A tryptophan on a surface loop is the most distinctive residue of this site on a SixA phosphatase family protein from Rhizobium. The binder was an 88-residue helical minibinder. None of the designs was made or assayed, so every structure and binding effect below is a computed prediction.

Target sequence: MQTTLPTVSRLFLLRHAQSAWPKPGERDFDRQLDTIGRAEAERIGRAAAGMDLSPTLLVCSTAERCKQTAAAFMAAMEHAPDVSLDPDLYSAGPDHYMAICQAVASGSSVMIVGHNPMIEEAFNRLAGARVASSHIPAGFPTAGLAAFTRSGDEPWRLETLLTP

Starting binder sequence: MTDDEIKERFARMLEELGEFNQRRRALLLASASKPTPSSRRRFRRYLKAYARFLAEFRRLMEEIERHFDPGDPAAAELLDELRRRAQF

Predicted complex (target, then binder):
Amino acid sequence: MQTTLPTVSRLFLLRHAQSAWPKPGERDFDRQLDTIGRAEAERIGRAAAGMDLSPTLLVCSTAERCKQTAAAFMAAMEHAPDVSLDPDLYSAGPDHYMAICQAVASGSSVMIVGHNPMIEEAFNRLAGARVASSHIPAGFPTAGLAAFTRSGDEPWRLETLLTP
Amino acid sequence: MTDDEIKERFARMLEELGEFNQRRRALLLASASKPTPSSRRRFRRYLKAYARFLAEFRRLMEEIERHFDPGDPAAAELLDELRRRAQF
Repeated sequence: MQTTLPTVSRLFLLRHAQSAWPKPGERDFDRQLDTIGRAEAERIGRAAAGMDLSPTLLVCSTAERCKQTAAAFMAAMEHAPDVSLDPDLYSAGPDHYMAICQAVASGSSVMIVGHNPMIEEAFNRLAGARVASSHIPAGFPTAGLAAFTRSGDEPWRLETLLTP
Repeated sequence: MTDDEIKERFARMLEELGEFNQRRRALLLASASKPTPSSRRRFRRYLKAYARFLAEFRRLMEEIERHFDPGDPAAAELLDELRRRAQF
């Protein structure tokens, strides 16, 4: 049954915050946020909370730096999202990210916490080249948070881009 | 090392960092929606080579820190640029 108000869906793209160099013998997968990155993730979480940019589902890469970024983001949220850990966000190409974006259910609110170049490519595809070159001329930054909305079956539209 | 030798090593390693960043981008952008055993092996090999390169770069950064005064803003900016450019 159709309501008098359009159903609004939300999609968030969050690139992990700044990371430490790997310790000797440490895998790239296990790299952690550095001190600057931890502060960035906290700031982005607080800014998002203040603008009511909160997901109900958070799909997170299994890389440690993404989990740490997601945890810091969620600490600022009044209501914690459900978390789904997705290892292919670390090693798959951008089509995997796009499949998640396209599968967002009507009226739901989903965040992806992941990596460049896939976050940036997803941003470019969702926002379009003109909007992307205007908003991220130097590329999608660490701890960057893009918020998109969609009314009904319309294409995603960029609502805002927060940088740390 | 002399200041000129440090600057030359830094410039060469920045160029090589750019090449590693391009290889990572090419590998991940060429992947379809699902990694294959072959694409996973190529990515692991890349990660190994990248880790060795970053270890060399770390040693250069430590040498820069030894040769310049603590808190020298020029040295600090160079080190921060390296951290930003190595983020994936």

At the start, the binder's second and third helices met that tryptophan, Trp21, while its first helix lay against the target's Pro94, Pro117 and Met118. Each step mutated the current lead, the best design up to that point, and was compared with it.

## Step 1: Positions 57 and 83

Mutating phenylalanine 57 to tryptophan and arginine 83 to phenylalanine was predicted to weaken binding. Phe57 had rested against the target's Trp21, and Arg83 had only grazed its Gln18. The variant could not be placed reliably, so its contacts offered no explanation. The starting design remained the current lead.

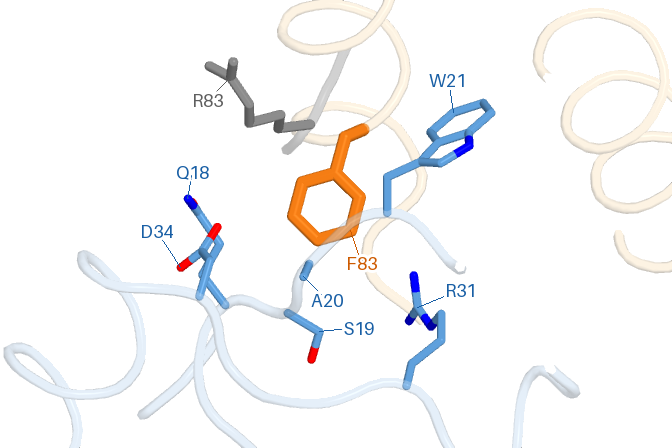
Arginine 83 to phenylalanine near the target's Gln18, Trp21 and Arg31, with the old side chain gray, the new one orange and target residues blue. Throughout, dashed lines are the polar contacts of just the one model drawn; the description keeps to bonds found in a majority of the models.

## Step 2: Positions 47 and 88

Leucine 47 to phenylalanine, paired with phenylalanine 88 to leucine, was expected to reduce affinity. Leu47 had contacted the target's Asp28 and Tyr90, while the terminal Phe88 had brushed its Arg15, His16, Arg31 and Arg65. Again no dependable complex emerged to show why, and both mutations were dropped.

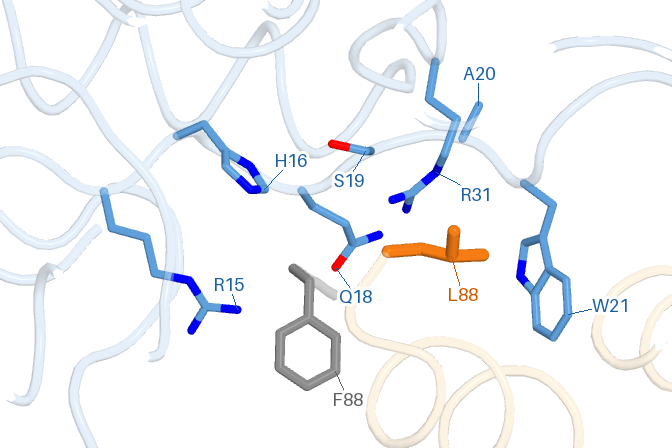
Phenylalanine 88 to leucine near the target's Arg15, His16 and Arg31, with the variant overlaid on the earlier pose.

## Step 3: Position 57

Changing phenylalanine 57 to alanine was predicted to strengthen binding greatly. Alanine still reached the target's Trp21, and the binder's Arg58 gained contact with the target's Pro24. A methyl group probably left room for the indole where an aromatic ring crowded it, a reading consistent with the tryptophan tried in step 1. This variant became the current lead.

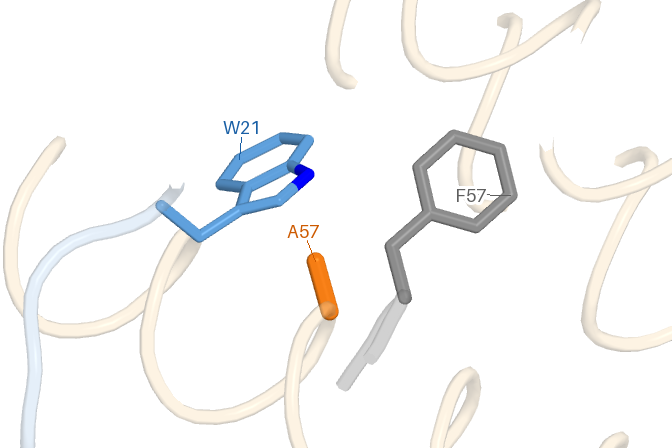
Phenylalanine 57 to alanine beside the target's Trp21.

## Step 4: Positions 50 and 61

With tyrosine 50 to histidine and methionine 61 to tryptophan, affinity was expected to fall sharply. The shorter histidine kept little of tyrosine's contact with the target's Asp28. Trp61 met the target's Trp21 as methionine had, though perhaps with too much rigid bulk. Either mutation could have been responsible, and neither was kept.

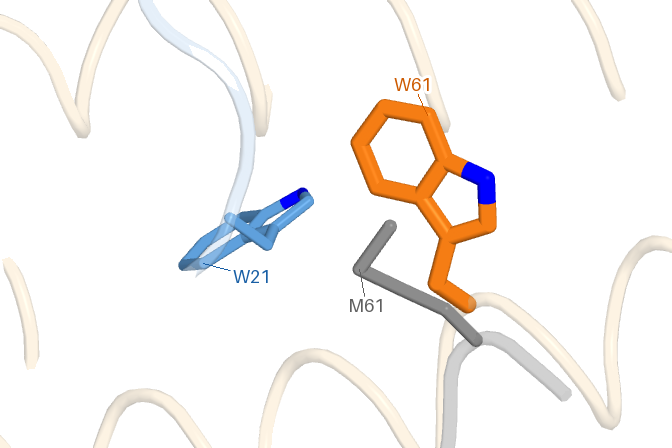
Methionine 61 to tryptophan beside the target's Trp21.

## Step 5: Positions 29 and 54

Leucine 29 to methionine and leucine 54 to methionine were together predicted to strengthen binding. Met29 kept leucine's contacts with the target's Pro94, Pro117 and Glu121. Met54 retained the target's Trp21 and Pro22, reached its Asp28, and added a hydrogen bond from its own backbone to Trp21. Flexible, unbranched side chains may have fitted these surfaces more closely. Both were carried forward.

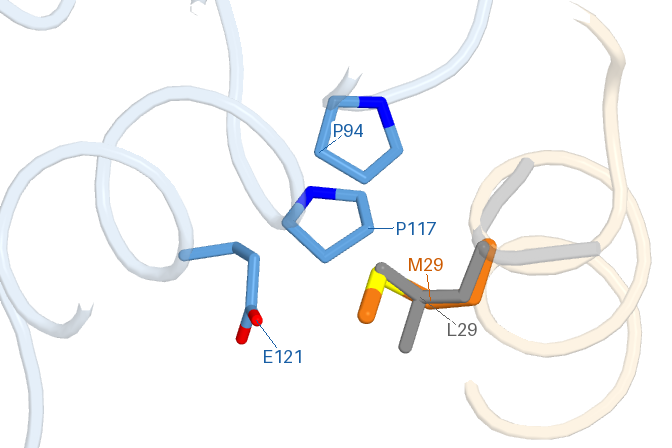
Leucine 29 to methionine beside the target's Pro94, Pro117 and Glu121.

## Step 6: Positions 47 and 58

A large loss of affinity was predicted for leucine 47 to phenylalanine combined with arginine 58 to lysine. Phe47 kept the target's Asp28 but lost its Tyr90. Lys58 touched the target's Trp21, giving up arginine's hydrogen bond to the Pro22 backbone and its contact with Pro24. Farther off, binder residues 28, 29 and 33 lost contacts, suggesting that the disturbance had spread. The current lead stood.

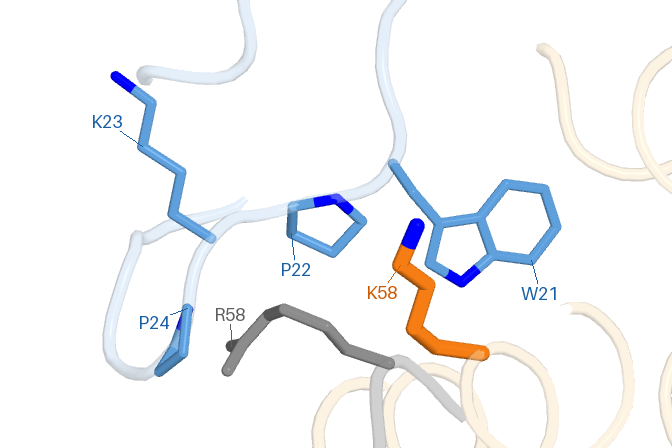
Arginine 58 to lysine near the target's Trp21, Pro22 and Pro24.

## Step 7: Positions 32 and 88

Alanine 32 to glycine, together with phenylalanine 88 to asparagine, was expected to enhance affinity. Gly32 lightly touched the target's Asp95 as well as Gly93, which alanine had skimmed. Asn88 gave up phenylalanine's packing against the target's Asn116 and Pro117, and its backbone hydrogen bonds went from His16, Arg31 and Arg65 to Arg65 and His115.

The binder's Ala86 and Gln87 also gained hydrogen bonds to the target's Arg31 and Ser19, respectively. A smaller polar residue may have let the tail settle into this polar pocket, although glycine's share of the gain was unknown. The pair entered the current lead.

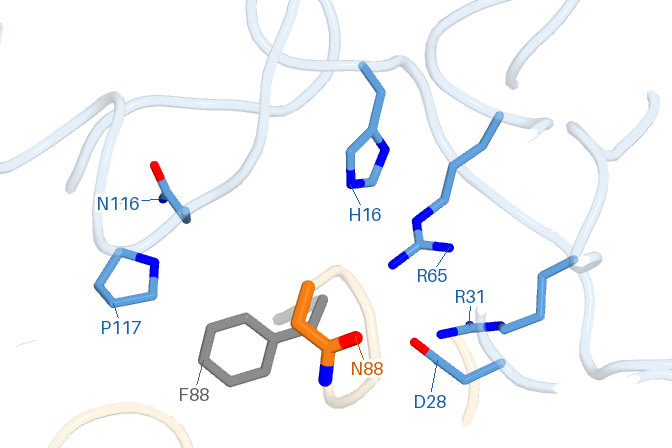
Phenylalanine 88 to asparagine among the target's His16, Arg31, Arg65 and Asn116.

## Step 8: Position 51

Mutating alanine 51 to threonine was predicted to leave binding about the same. Alanine had no lasting target contact, and threonine only skirted the target's Glu26, Arg27 and Asp28. The position seemed too peripheral to matter much, and alanine stayed.

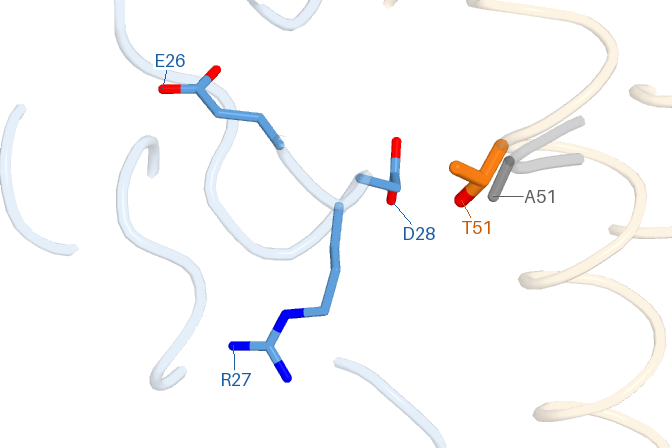
Alanine 51 to threonine near the target's Glu26, Arg27 and Asp28.

## Step 9: Position 34

For lysine 34 to proline, little change in affinity was expected. Lys34 had formed a salt bridge with the target's Asp88 in the starting design, but by now neither it nor proline engaged the target consistently. The binder's Ser33 lost a hydrogen bond and its Leu28 gained a contact, which may have balanced out. Proline was not adopted.

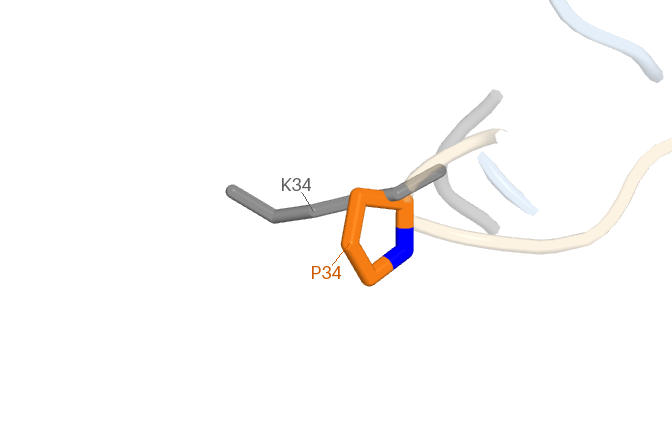
Lysine 34 to proline, with no target residue close enough to be drawn.

## Step 10: Positions 33 and 47

Serine 33 to glycine and leucine 47 to isoleucine were predicted to weaken binding substantially. Ser33 had lain against the target's Asp95 and hydrogen-bonded through its backbone to His96, whereas glycine bonded to Asp95 instead. Ile47 pressed against the target's Tyr90 and Ser91, where leucine had lightly touched Asp28 and Tyr90. The binder shifted, breaking the salt bridge between its Arg24 and the target's Asp28. The pair was set aside.

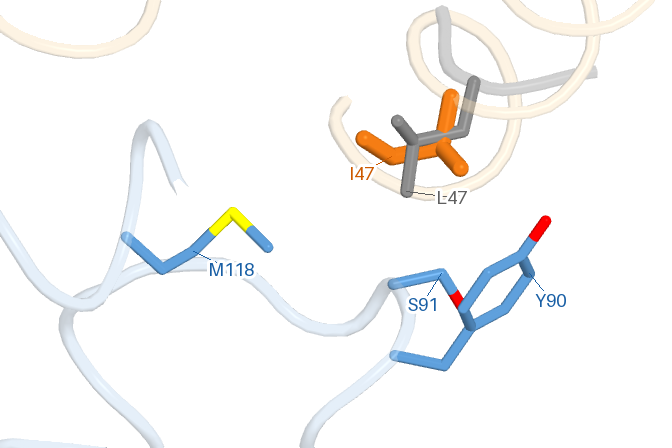
Leucine 47 to isoleucine near the target's Tyr90, Ser91 and Met118, with the old binder overlaid on the new pose.

## Step 11: Positions 40 and 43

Affinity was expected to drop with arginine 40 to lysine and phenylalanine 43 to histidine. Neither residue at position 40 held a steady target contact. His43 met the target's Tyr90 and Ser91 as phenylalanine had, but its smaller, more polar ring may have covered them less well. The binder's Arg24 again lost its salt bridge, and the current lead was retained.

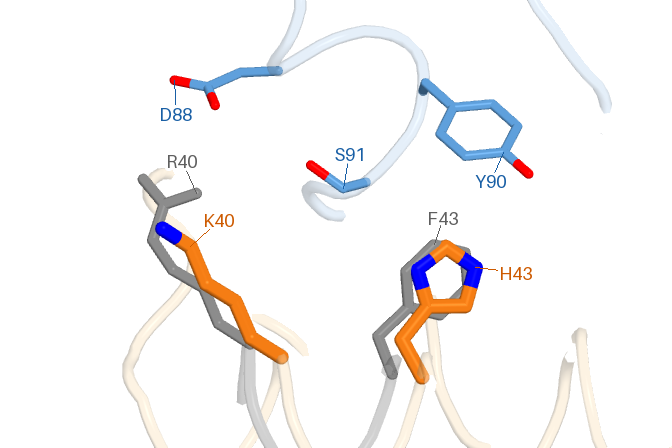
Phenylalanine 43 to histidine and arginine 40 to lysine near the target's Asp88, Tyr90 and Ser91.

## Step 12: Position 58

Arginine 58 to glycine was predicted to strengthen binding. Glycine only grazed the target's Trp21 and gave up arginine's contacts with Pro22 and Pro24, so losing those was unlikely to be the whole explanation for step 6. Elsewhere, the binder's Leu28 regained the target's Pro117 and its Met29 reached Met118. Removing a long, charged side chain may have let the binder seat better. This became the current lead.

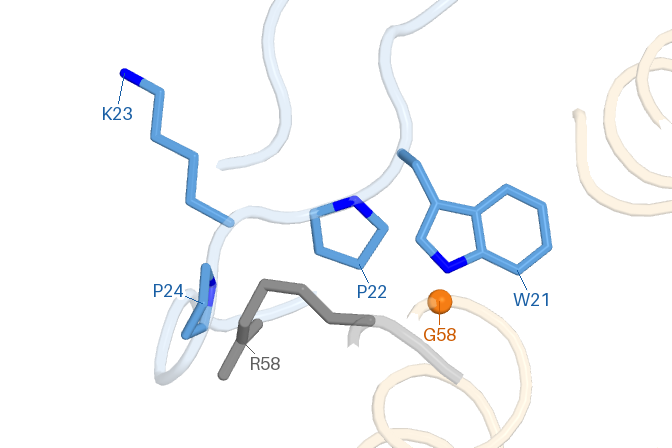
Arginine 58 to glycine near the target's Trp21, Pro22 and Pro24.

## Step 13: Positions 33 and 47

Applied to this lead, serine 33 to glycine with leucine 47 to isoleucine was expected to reduce affinity greatly. Gly33 lost the bond to the target's His96 and scarcely reached Asp95, while Ile47 traded the target's Asp28 for Ser91 and kept Tyr90. The binder moved and lost the Arg24 salt bridge, as in step 10. Glycine's flexibility or isoleucine's branching near the backbone could have caused the shift. Both were discarded.

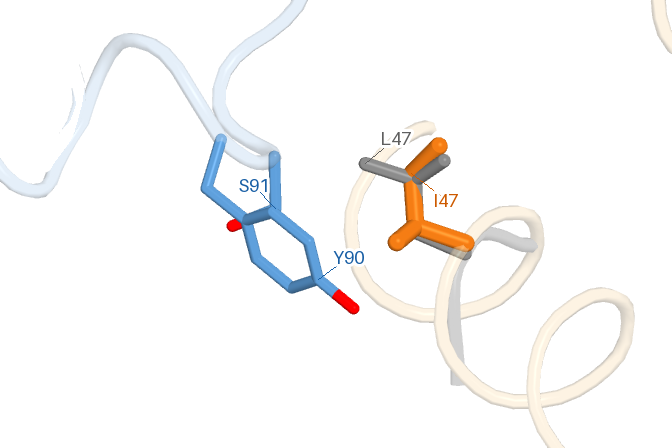
Leucine 47 to isoleucine beside the target's Tyr90 and Ser91, with the old binder overlaid on the new pose.

## Step 14: Position 87

Changing glutamine 87 to tryptophan was predicted to weaken binding severely. Gln87 had fitted against the target's Gln18, Ser19 and Thr142, hydrogen-bonding to the Ser19 backbone and, through its own backbone, to Arg15. Tryptophan replaced all this with packing against the target's Asn116, and the binder shifted. The indole was probably too large for this polar niche, so glutamine stayed.

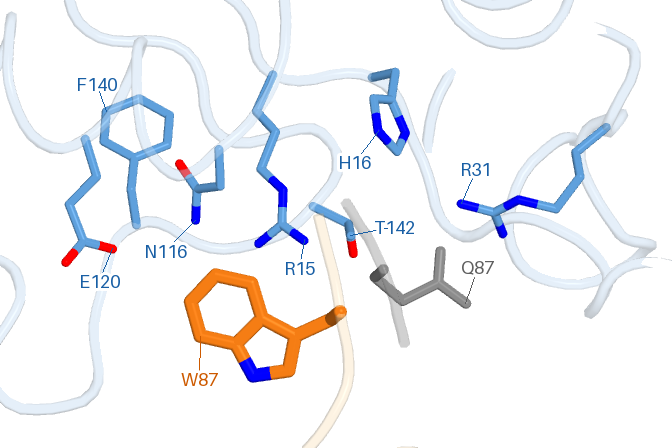
Glutamine 87 to tryptophan near the target's Arg15, Asn116 and Thr142.

## Step 15: Positions 86 and 88

A steep fall in affinity was expected from alanine 86 to proline with asparagine 88 to aspartate. Pro86 kept contact with the target's Trp21 but lost the backbone hydrogen bond to Arg31. The new aspartate formed a salt bridge with the target's Arg15 and hydrogen bonds to His16 and Asn116, yet the binder's Gln87 lost its contact with Gln18 and its bond to Ser19. Proline may have distorted the helix end, or aspartate may have pulled the tail out of place. Neither was kept.

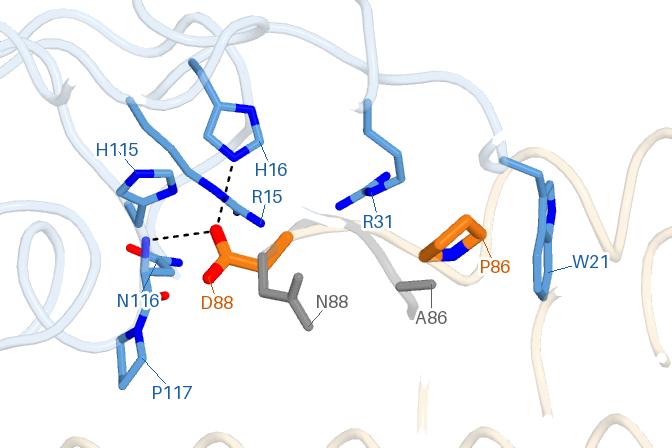
Asparagine 88 to aspartate and alanine 86 to proline near the target's Arg15, His16, Trp21 and Arg31.

## Step 16: Position 82

Leucine 82 to tyrosine was predicted to weaken binding considerably. Both side chains touched the target's Trp21, but with tyrosine the binder's Met54 lost its hydrogen bond to that residue and Ala86 lost contact with it. The larger ring probably displaced its neighbors, and leucine was retained.

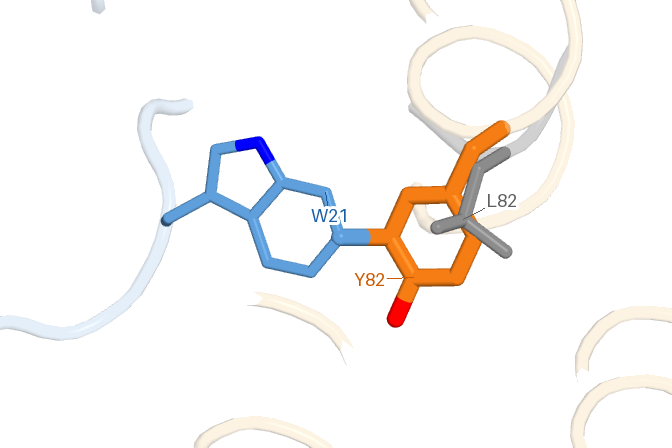
Leucine 82 to tyrosine beside the target's Trp21.

## What the target wants

The best design came from step 12. It carried Met29, Gly32, Met54, Ala57, Gly58 and Asn88, and was predicted to bind far more strongly than the start, with a confidently modelled interface.

Final binder sequence: MTDDEIKERFARMLEELGEFNQRRRALLMASGSKPTPSSRRRFRRYLKAYARFMAEAGRLMEEIERHFDPGDPAAAELLDELRRRAQN

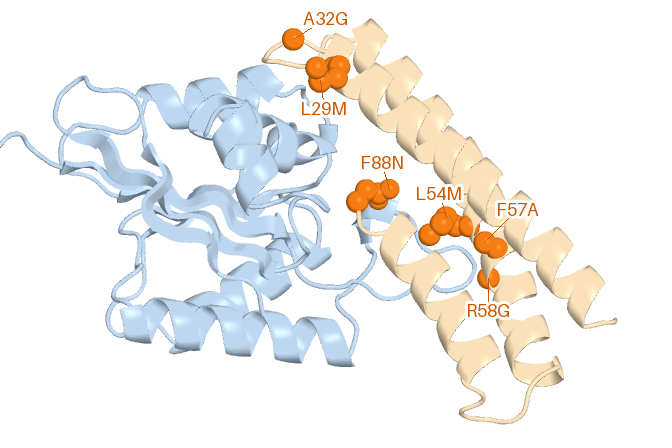
The final complex, with the target pale blue, the binder pale orange and side chains that differ from the start as orange spheres.

Around the target's Trp21, the predictions favor small or aliphatic binder residues: Met54, Ala57, Met61, Leu82 and Ala86, with glycine at 58. Along the target's Tyr90, Ser91, Pro94, Pro117 and Met118, they favor the nonpolar Leu28, Met29, Phe43 and Leu47, flanked by a loop carrying Gly32 and Ser33 and by salt bridges from Arg24 and Arg25 to the target's Asp28 and Glu121. In the pocket lined by the target's Arg15, Ser19, Arg65 and His115, they favor the neutral, polar Gln87 and Asn88. Several of these preferences rest on paired mutations and are correspondingly less certain.

The predictions argue against added aromatic bulk beside the target's Trp21 or at binder position 87, and against changes that cost the Arg24 salt bridge or the hydrogen bonds of Gln87.